The chemical problem at this site was how to cover exposed leucines while accommodating the polar and charged groups around them, including a serine, an arginine and several carboxylates. The target was a bacterial response regulatory domain-containing protein, and the binder was a helical minibinder of 71 residues. All structures and binding effects described here were computed, not measured.

Target sequence: MARVLALVPDLLFGSRVQAALENAGHIVELVAEPGHVADRLRDQPHVAVLVVDLTSDELDGAALVRSLSGSGALGGIRTLGFFSHVDTATRERAEHAGFDMVVPRSRMAREGADLLARLVGQAPPAVR

Starting binder sequence: SFLEEMRRLISEKDVDGAIKLLKEVIKQFEKEGRSKKAPKEFKKLLKEAKKEKSEDAIPLFKNVEQYLEQN

The two are predicted to dock like this:
């Protein structure tokens, strides 16, 4: 089971994501504001997965992950982004920013726990 | 505080109490005006919680708790 930090400004969808992942046995913390992500990652050193809502107009999740990666704040943390399936530009930006997995929001809603299990089953490089 | 009371209601799985508290949280956020988005999101959660009316609504209130903790 993995510890998950999920940046999801849409609180209703975030609650659904949290419930699905917790029902699968994960420990999930939701964050609604992007400015809190770095501090929460630092304060919880065993976070295995960062989930990022890429459908929000209020945050640039690709830029956030690129910044966290560039500063070393991600370490071995795996990244899962979900986007609007019609927004291919966002998908491409997230892939370029180095997301480990990027999926349509509808897949996240339906298959989030299975996607997370696949992601953590792909052992990340060890980071010390 | 709202955070401590919400945590207690969640642990007790008191959906009716959590609904009542969320209404108070919404009023407080609207009064303070620090965020226009938060009360709007909380109203969406409230509507869904009233529709569900069972312990299956408890996860909606966990998100409120975490928002209050962070803000």
């Amino acid at each position: 089971m993995a510890r998950v930090l999920a940046l999801v400004p849409d609180l209703l969808f975030g609650s659904r994501v949290q419930a699905a992942l917790e029902n699968a046995g994960h420990i999930v913390e939701l964050v609604a504001e992007p400015g809190h992500v770095a501090d929460r990652l630092r304060d919880q050193p065993h976070v295995a997965v960062l989930v990022v809502d890429l459908t929000s107009d209020e945050l640039d999740g690709a830029a956030l992950v690129r910044s966290l990666s560039g500063s070393g704040a991600l370490g071995g943390i795996r990244t899962l982004g979900f986007f609007s399936h019609v927004d291919t530009a966002t998908r491409e930006r997230a892939e370029h920013a180095g997301f480990d997995m990027v999926v349509p929001r509808s897949r996240m809603a339906r298959e989030g726990a299975d996607l997370l299990a696949r992601l953590v089953g792909q052992a990340p490089p060890a980071v010390r | 505080s709202f955070l401590e009371e919400m945590r207690r209601l969640i642990s007790e799985k008191d959906v009716d109490g959590a609904i009542k508290l969320l209404k108070e949280v919404i009023k407080q956020f609207e009064k303070e005006g620090r965020s226009k988005k938060a009360p709007k999101e909380f109203k969406k959660l409230l509507k869904e919680a009233k529709k569900e009316k069972s312990e299956d609504a408890i996860p909606l209130f966990k998100n409120v708790e975490q928002y209050l903790e962070q803000n």

In the starting model, binder helices 3 and 4 met over target Leu11. Helix 3 also covered target Leu12 and formed salt bridges to target Asp10, Arg16 and Glu58, while helix 4 ran along the target strand from Glu29 to Val31. Each mutant carried one replacement in the binder and was compared with the reference, meaning the best design up to that point.

The first replacement was Asn63Ile, in helix 4. The asparagine lay against target Leu11 and Leu30 and hydrogen-bonded to Ser15 and the Leu11 backbone. The predicted consequence was improved binding, and the mutant became the reference. Isoleucine gave up the hydrogen bonds but rested against the same residues, suggesting that nonpolar contact between the leucines more than repaid the loss.

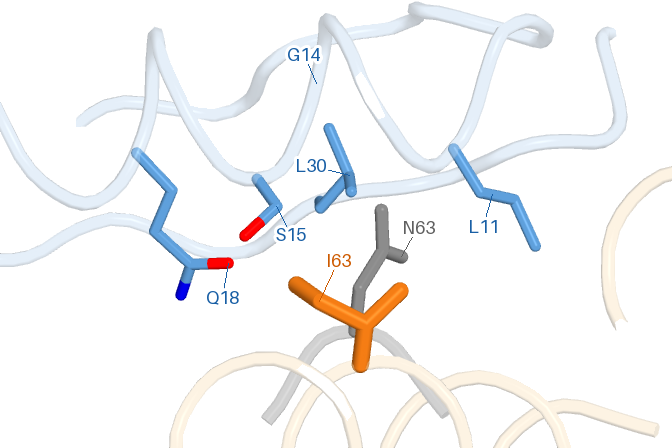
Asn63Ile, with the old side chain in gray, the new one in orange, and target Leu11, Ser15 and Leu30 in blue. The close-ups each come from a single predicted structure, whose polar contacts are dashed; the description keeps to bonds found in a majority of the models.

Leu45Tyr changed a helix 3 leucine that covered target Leu11 and Leu12. Frankly, this mutant looked like a large step backward in the predictions, and it was dropped. It could not be placed on the target with confidence. A rigid ring with a polar tip probably fitted poorly against the two leucines.

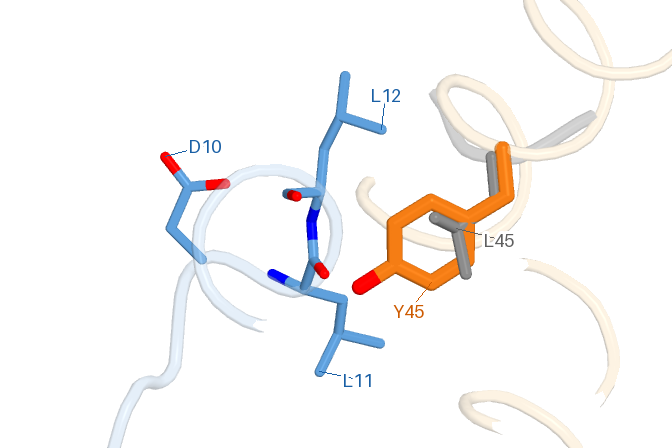
Leu45Tyr laid onto the reference pose, beside target Asp10, Leu11 and Leu12.

Ile63Arg replaced the isoleucine lying against target Leu11, Ser15 and Leu30. When it came to this mutant, predicted binding got far worse, so isoleucine stayed. No dependable arrangement of the complex emerged, plausibly because a long, charged side chain would be costly to bury between leucines.

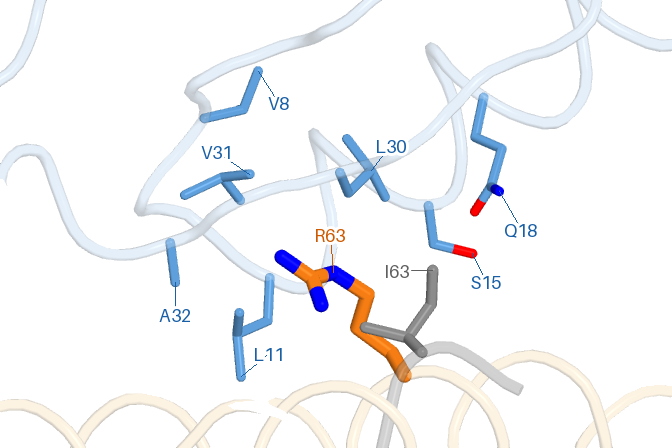
Ile63Arg, with target Leu11, Ser15, Gln18 and Leu30.

Gln70Tyr altered the end of helix 4, where glutamine touched target Val31 and hydrogen-bonded to Glu29 and the Leu30 backbone. Set against the reference, its computed binding was judged better, and tyrosine was carried forward. The ring lay against target Glu29 and Arg40, and a backbone hydrogen bond formed to Arg40. Elsewhere, binder Ser35, Tyr67 and Asn71 gained contacts, while binder Lys44 lost its salt bridge to target Asp10 and binder Ile63 left target Leu30. The broader side chain may have helped, but so many shifts obscured the cause.

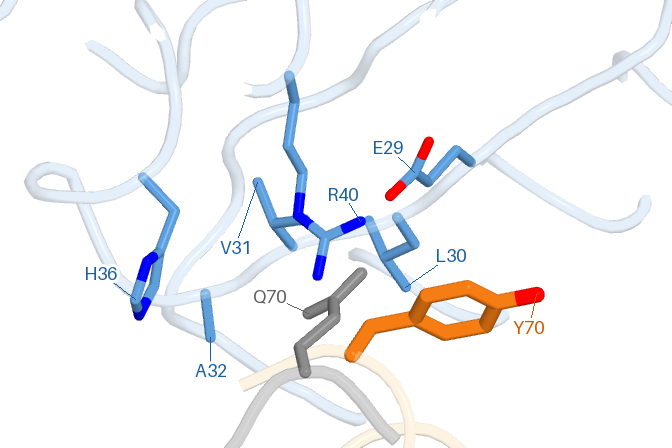
Gln70Tyr, with target Glu29, Leu30, Val31 and Arg40.

Ile63Tyr put an aromatic ring where isoleucine now touched target Leu11 and Ser15. The consequence in the model was much poorer binding, and the reference stood. With no reliable pose to inspect, the likeliest explanation was that tyrosine was too large for the space between helix 4 and the target.

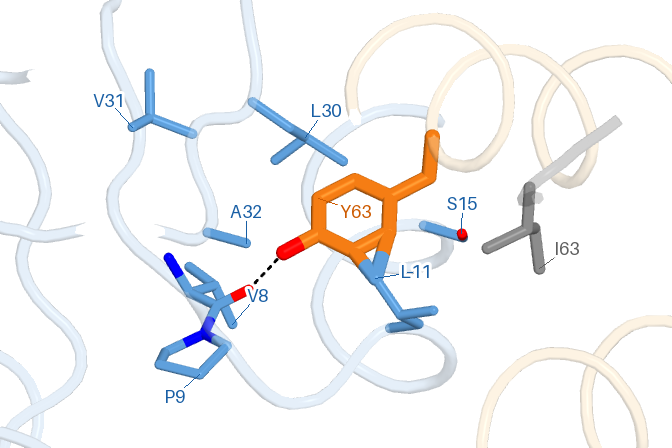
Ile63Tyr, with target Val8, Leu11, Ser15 and Leu30.

Ala38Lys lengthened a helix 3 residue that only grazed target Glu33. This mutant looked like a major setback for predicted binding and was not kept. Its position on the target was uncertain. Lysine might have paired with the glutamate, but fitting it into an alanine's space perhaps cost more than the pairing could return.

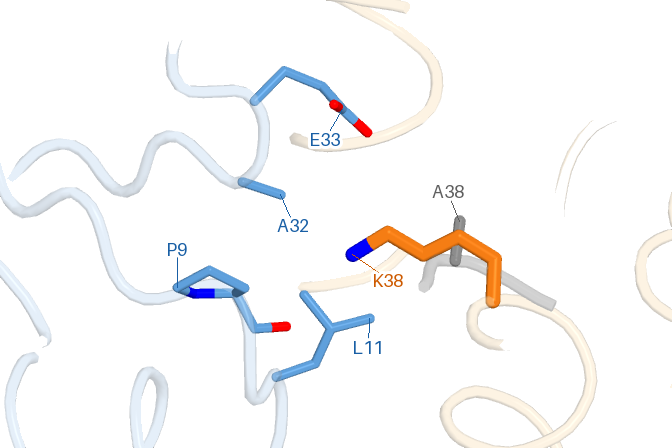
Ala38Lys, with target Pro9, Leu11, Ala32 and Glu33.

Tyr67Ile exchanged a helix 4 tyrosine that contacted target Leu11, Ala32 and Glu33 and hydrogen-bonded to that glutamate. As for binding, the prediction got far worse, and tyrosine was retained. The model settled on no convincing complex. A shorter, branched side chain presumably could not reproduce the ring's reach or flat face.

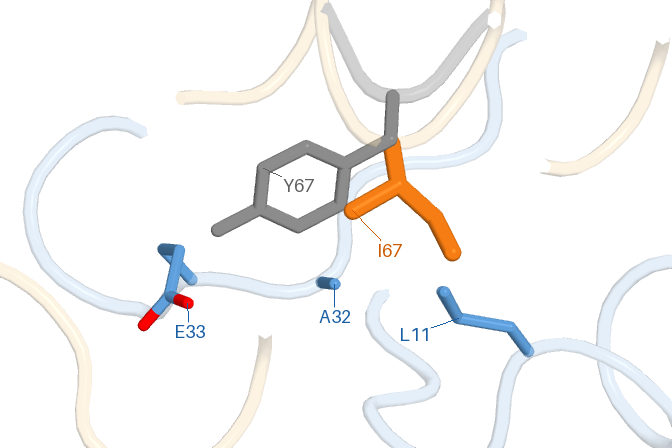
Tyr67Ile laid onto the reference pose, beside target Leu11, Ala32 and Glu33.

Ile63Val took one carbon from the side chain touching target Leu11 and Ser15. In comparison with the reference, its predicted binding was judged better, and valine was adopted. It kept those contacts and also reached target Leu30. Binder Lys44 regained its salt bridge, binder Lys37 bonded to the backbone of target Pro9, and binder Glu48 met target Leu12, although the contacts recently gained by binder Ser35, Tyr67 and Asn71 disappeared. The smaller residue may have let helix 3 settle more favorably.

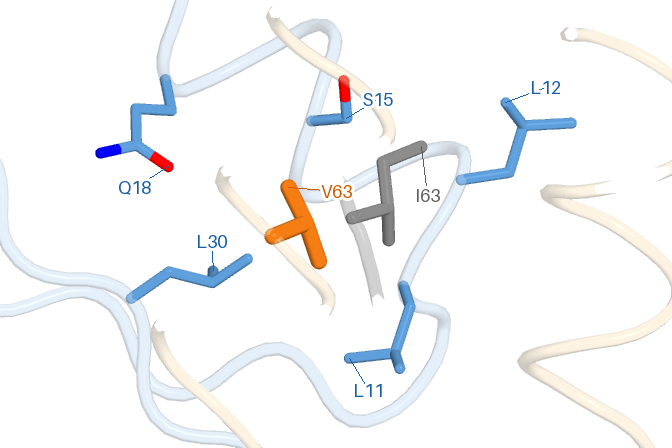
Ile63Val, with target Leu11, Leu12, Ser15 and Leu30.

Tyr70Gln restored the starting residue in place of a tyrosine that leaned on target Glu29 and Arg40 and hydrogen-bonded to Glu29. The computed effect was improved binding, making this the new reference. Glutamine again bonded to target Glu29 and the Leu30 backbone and touched Val31. The swap had now been favored in both directions, tyrosine alongside binder Ile63 and glutamine alongside Val63. The preference may have depended on how position 63 seated the helix, though the contacts did not establish this.

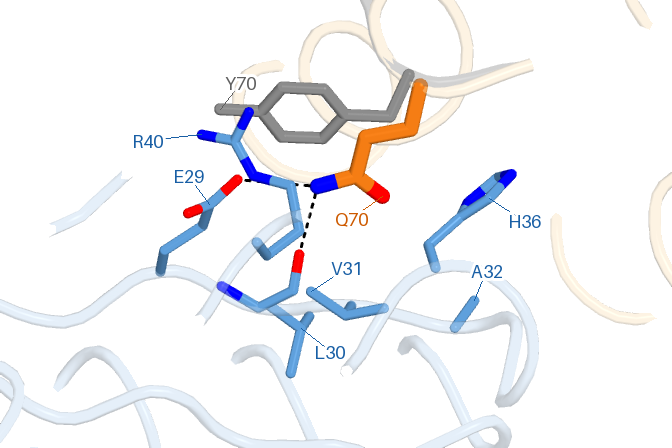
Tyr70Gln, with target Glu29, Leu30, Val31 and Arg40.

Ala38Lys was then made in this reference, where the alanine had no persistent contact with the target. The mutant looked like a step backward in predicted binding, so alanine remained. Lysine touched target Leu11 and formed salt bridges with Glu33 and Glu58. Binder Lys37 gained a salt bridge to target Asp57 but no longer rested on Pro9, and binder Glu41 came near the like charge of target Glu58. These disturbances may have outweighed the new ion pairs.

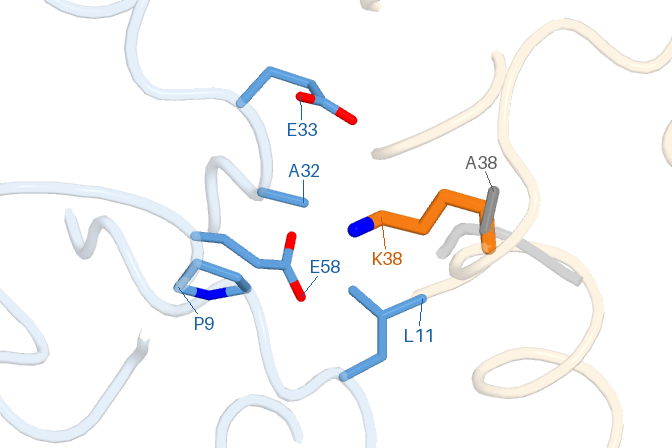
Ala38Lys, with target Pro9, Leu11, Glu33 and Glu58.

Leu45Met replaced the leucine over target Leu11 and Leu12 with an unbranched side chain. When it came to this replacement, modelled binding got worse, and leucine was kept. Methionine touched the same residues, so the contacts alone did not explain the result. Its greater flexibility may have made it costlier to hold in place.

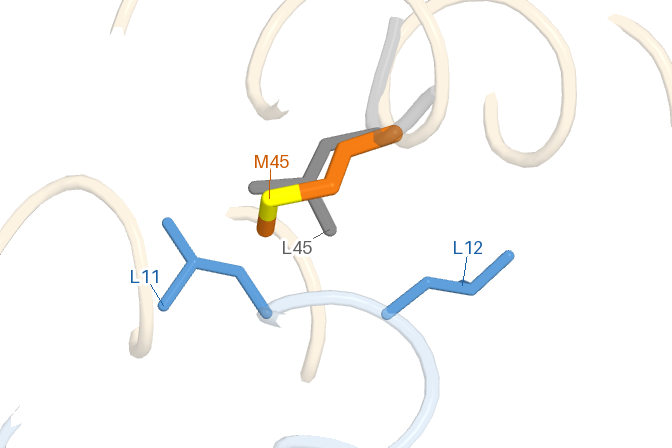
Leu45Met, with target Leu11 and Leu12.

Tyr67Phe removed the hydroxyl from a tyrosine that lay on target Ala32 and hydrogen-bonded to Glu33. Weighed against the reference, its predicted binding was judged about equivalent, and the reference was unchanged. Phenylalanine stayed on target Ala32 without the hydrogen bond, which implied that the hydroxyl contributed little.

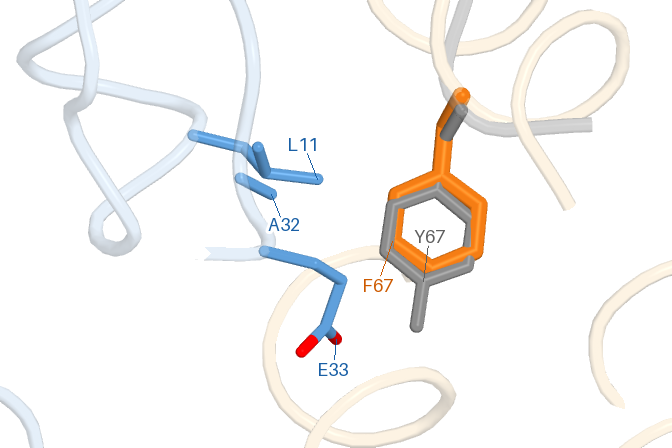
Tyr67Phe, with target Leu11, Ala32 and Glu33.

Lys43Leu changed a helix 3 lysine that had no lasting contact with the target. The predicted consequence was far weaker binding, and the mutant was set aside. No trustworthy binding geometry was found, and the interface contacts offered no explanation. An effect on the binder's own fold was one possibility.

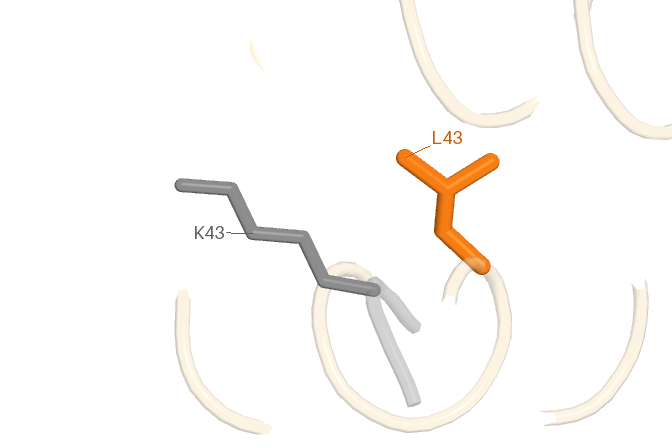
Lys43Leu laid onto the reference pose, with no target residue near enough to be drawn.

Lys62Asn shortened and neutralized a helix 4 residue that just brushed target Glu22. Honestly, this mutant looked like a wash in the predictions, and lysine stayed. Asparagine found no regular partner on the target, so the glancing contact had probably been worth little.

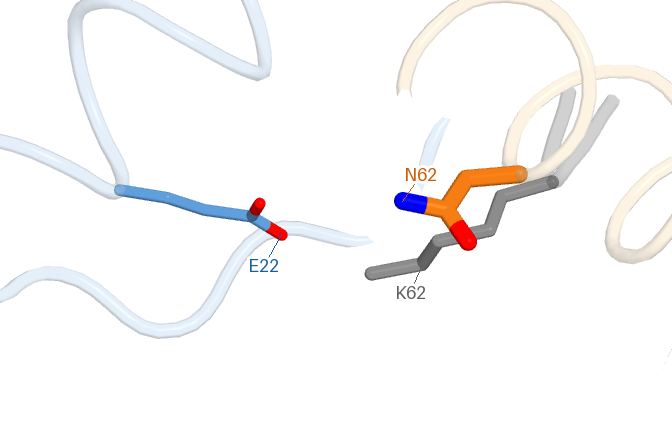
Lys62Asn, with target Glu22.

Tyr67Leu substituted an aliphatic side chain for the tyrosine that met target Ala32 and bonded to Glu33. As for this mutant, expected binding got much worse, and it was not carried forward. Leucine contacted target Leu11 instead of Ala32, and binder Lys37 ceased to lie against target Pro9. Together with the isoleucine and phenylalanine mutants, this pointed to a need for an aromatic ring that hydrophobicity alone did not meet.

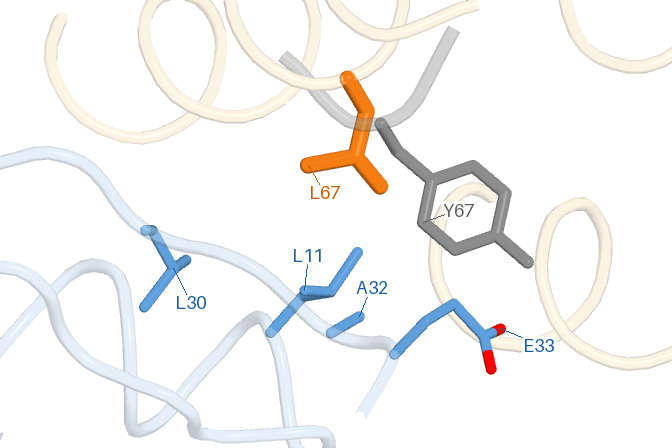
Tyr67Leu, with target Leu11, Leu30, Ala32 and Glu33.

Val63Thr swapped a methyl for a hydroxyl on the valine touching target Leu11, Ser15 and Leu30. Compared with the reference, its computed binding was judged better, and threonine was adopted. It no longer reached target Leu30, but stayed against Leu11 and Ser15 and hydrogen-bonded to the serine. Binder Glu48 also came to lie against target Arg16. Threonine probably succeeded by keeping valine's compact, β-branched shape while giving the serine a polar partner. The original asparagine had offered such a partner without that shape.

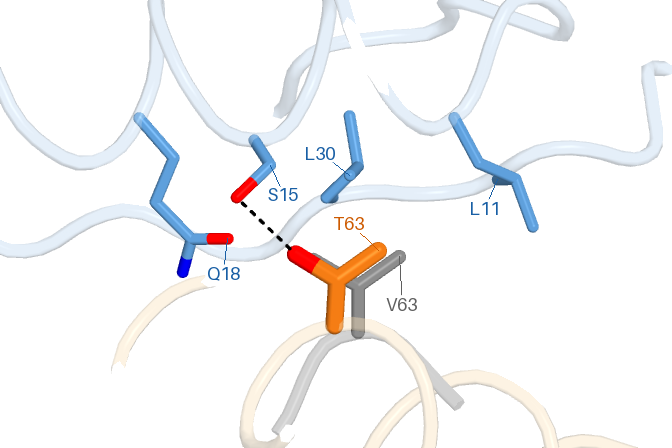
Val63Thr, with target Leu11, Ser15, Gln18 and Leu30.

This last mutant was the best design overall and was predicted to bind far better than the start, with a confidently modelled interface. Because position 70 had returned to glutamine, its only net replacement was Asn63Thr.

Final binder sequence: SFLEEMRRLISEKDVDGAIKLLKEVIKQFEKEGRSKKAPKEFKKLLKEAKKEKSEDAIPLFKTVEQYLEQN

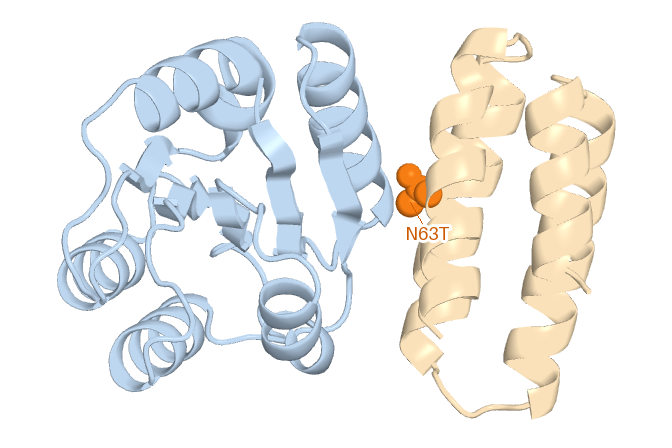
The final complex, with the target in pale blue, the binder in pale orange and the Asn63Thr side chain as orange spheres.

Overall, the predictions favored a binder that surrounded target Leu11 with closely fitted side chains, supplied by Glu41, Phe42, Leu45 and Thr63. Binder position 63 did best with a small β-branched residue, especially one able to hydrogen-bond to target Ser15. Position 45 favored leucine over methionine or tyrosine, and position 67 called for an aromatic ring on target Ala32, with or without a hydroxyl. Around this core, the final model paired binder Lys44 with target Asp10, binder Glu48 with target Arg16 and binder Lys37 with target Pro9, although these binder residues, like Glu41 and Phe42, were never varied. Glutamine at binder position 70 bonded to the target strand, but its advantage over tyrosine appeared to depend on context.

The predictions argued against arginine or tyrosine at binder position 63, leucine or isoleucine at 67, and leucine at 43, despite that position's lack of steady target contact. They also favored alanine over lysine at 38, even when the lysine reached the target's carboxylates.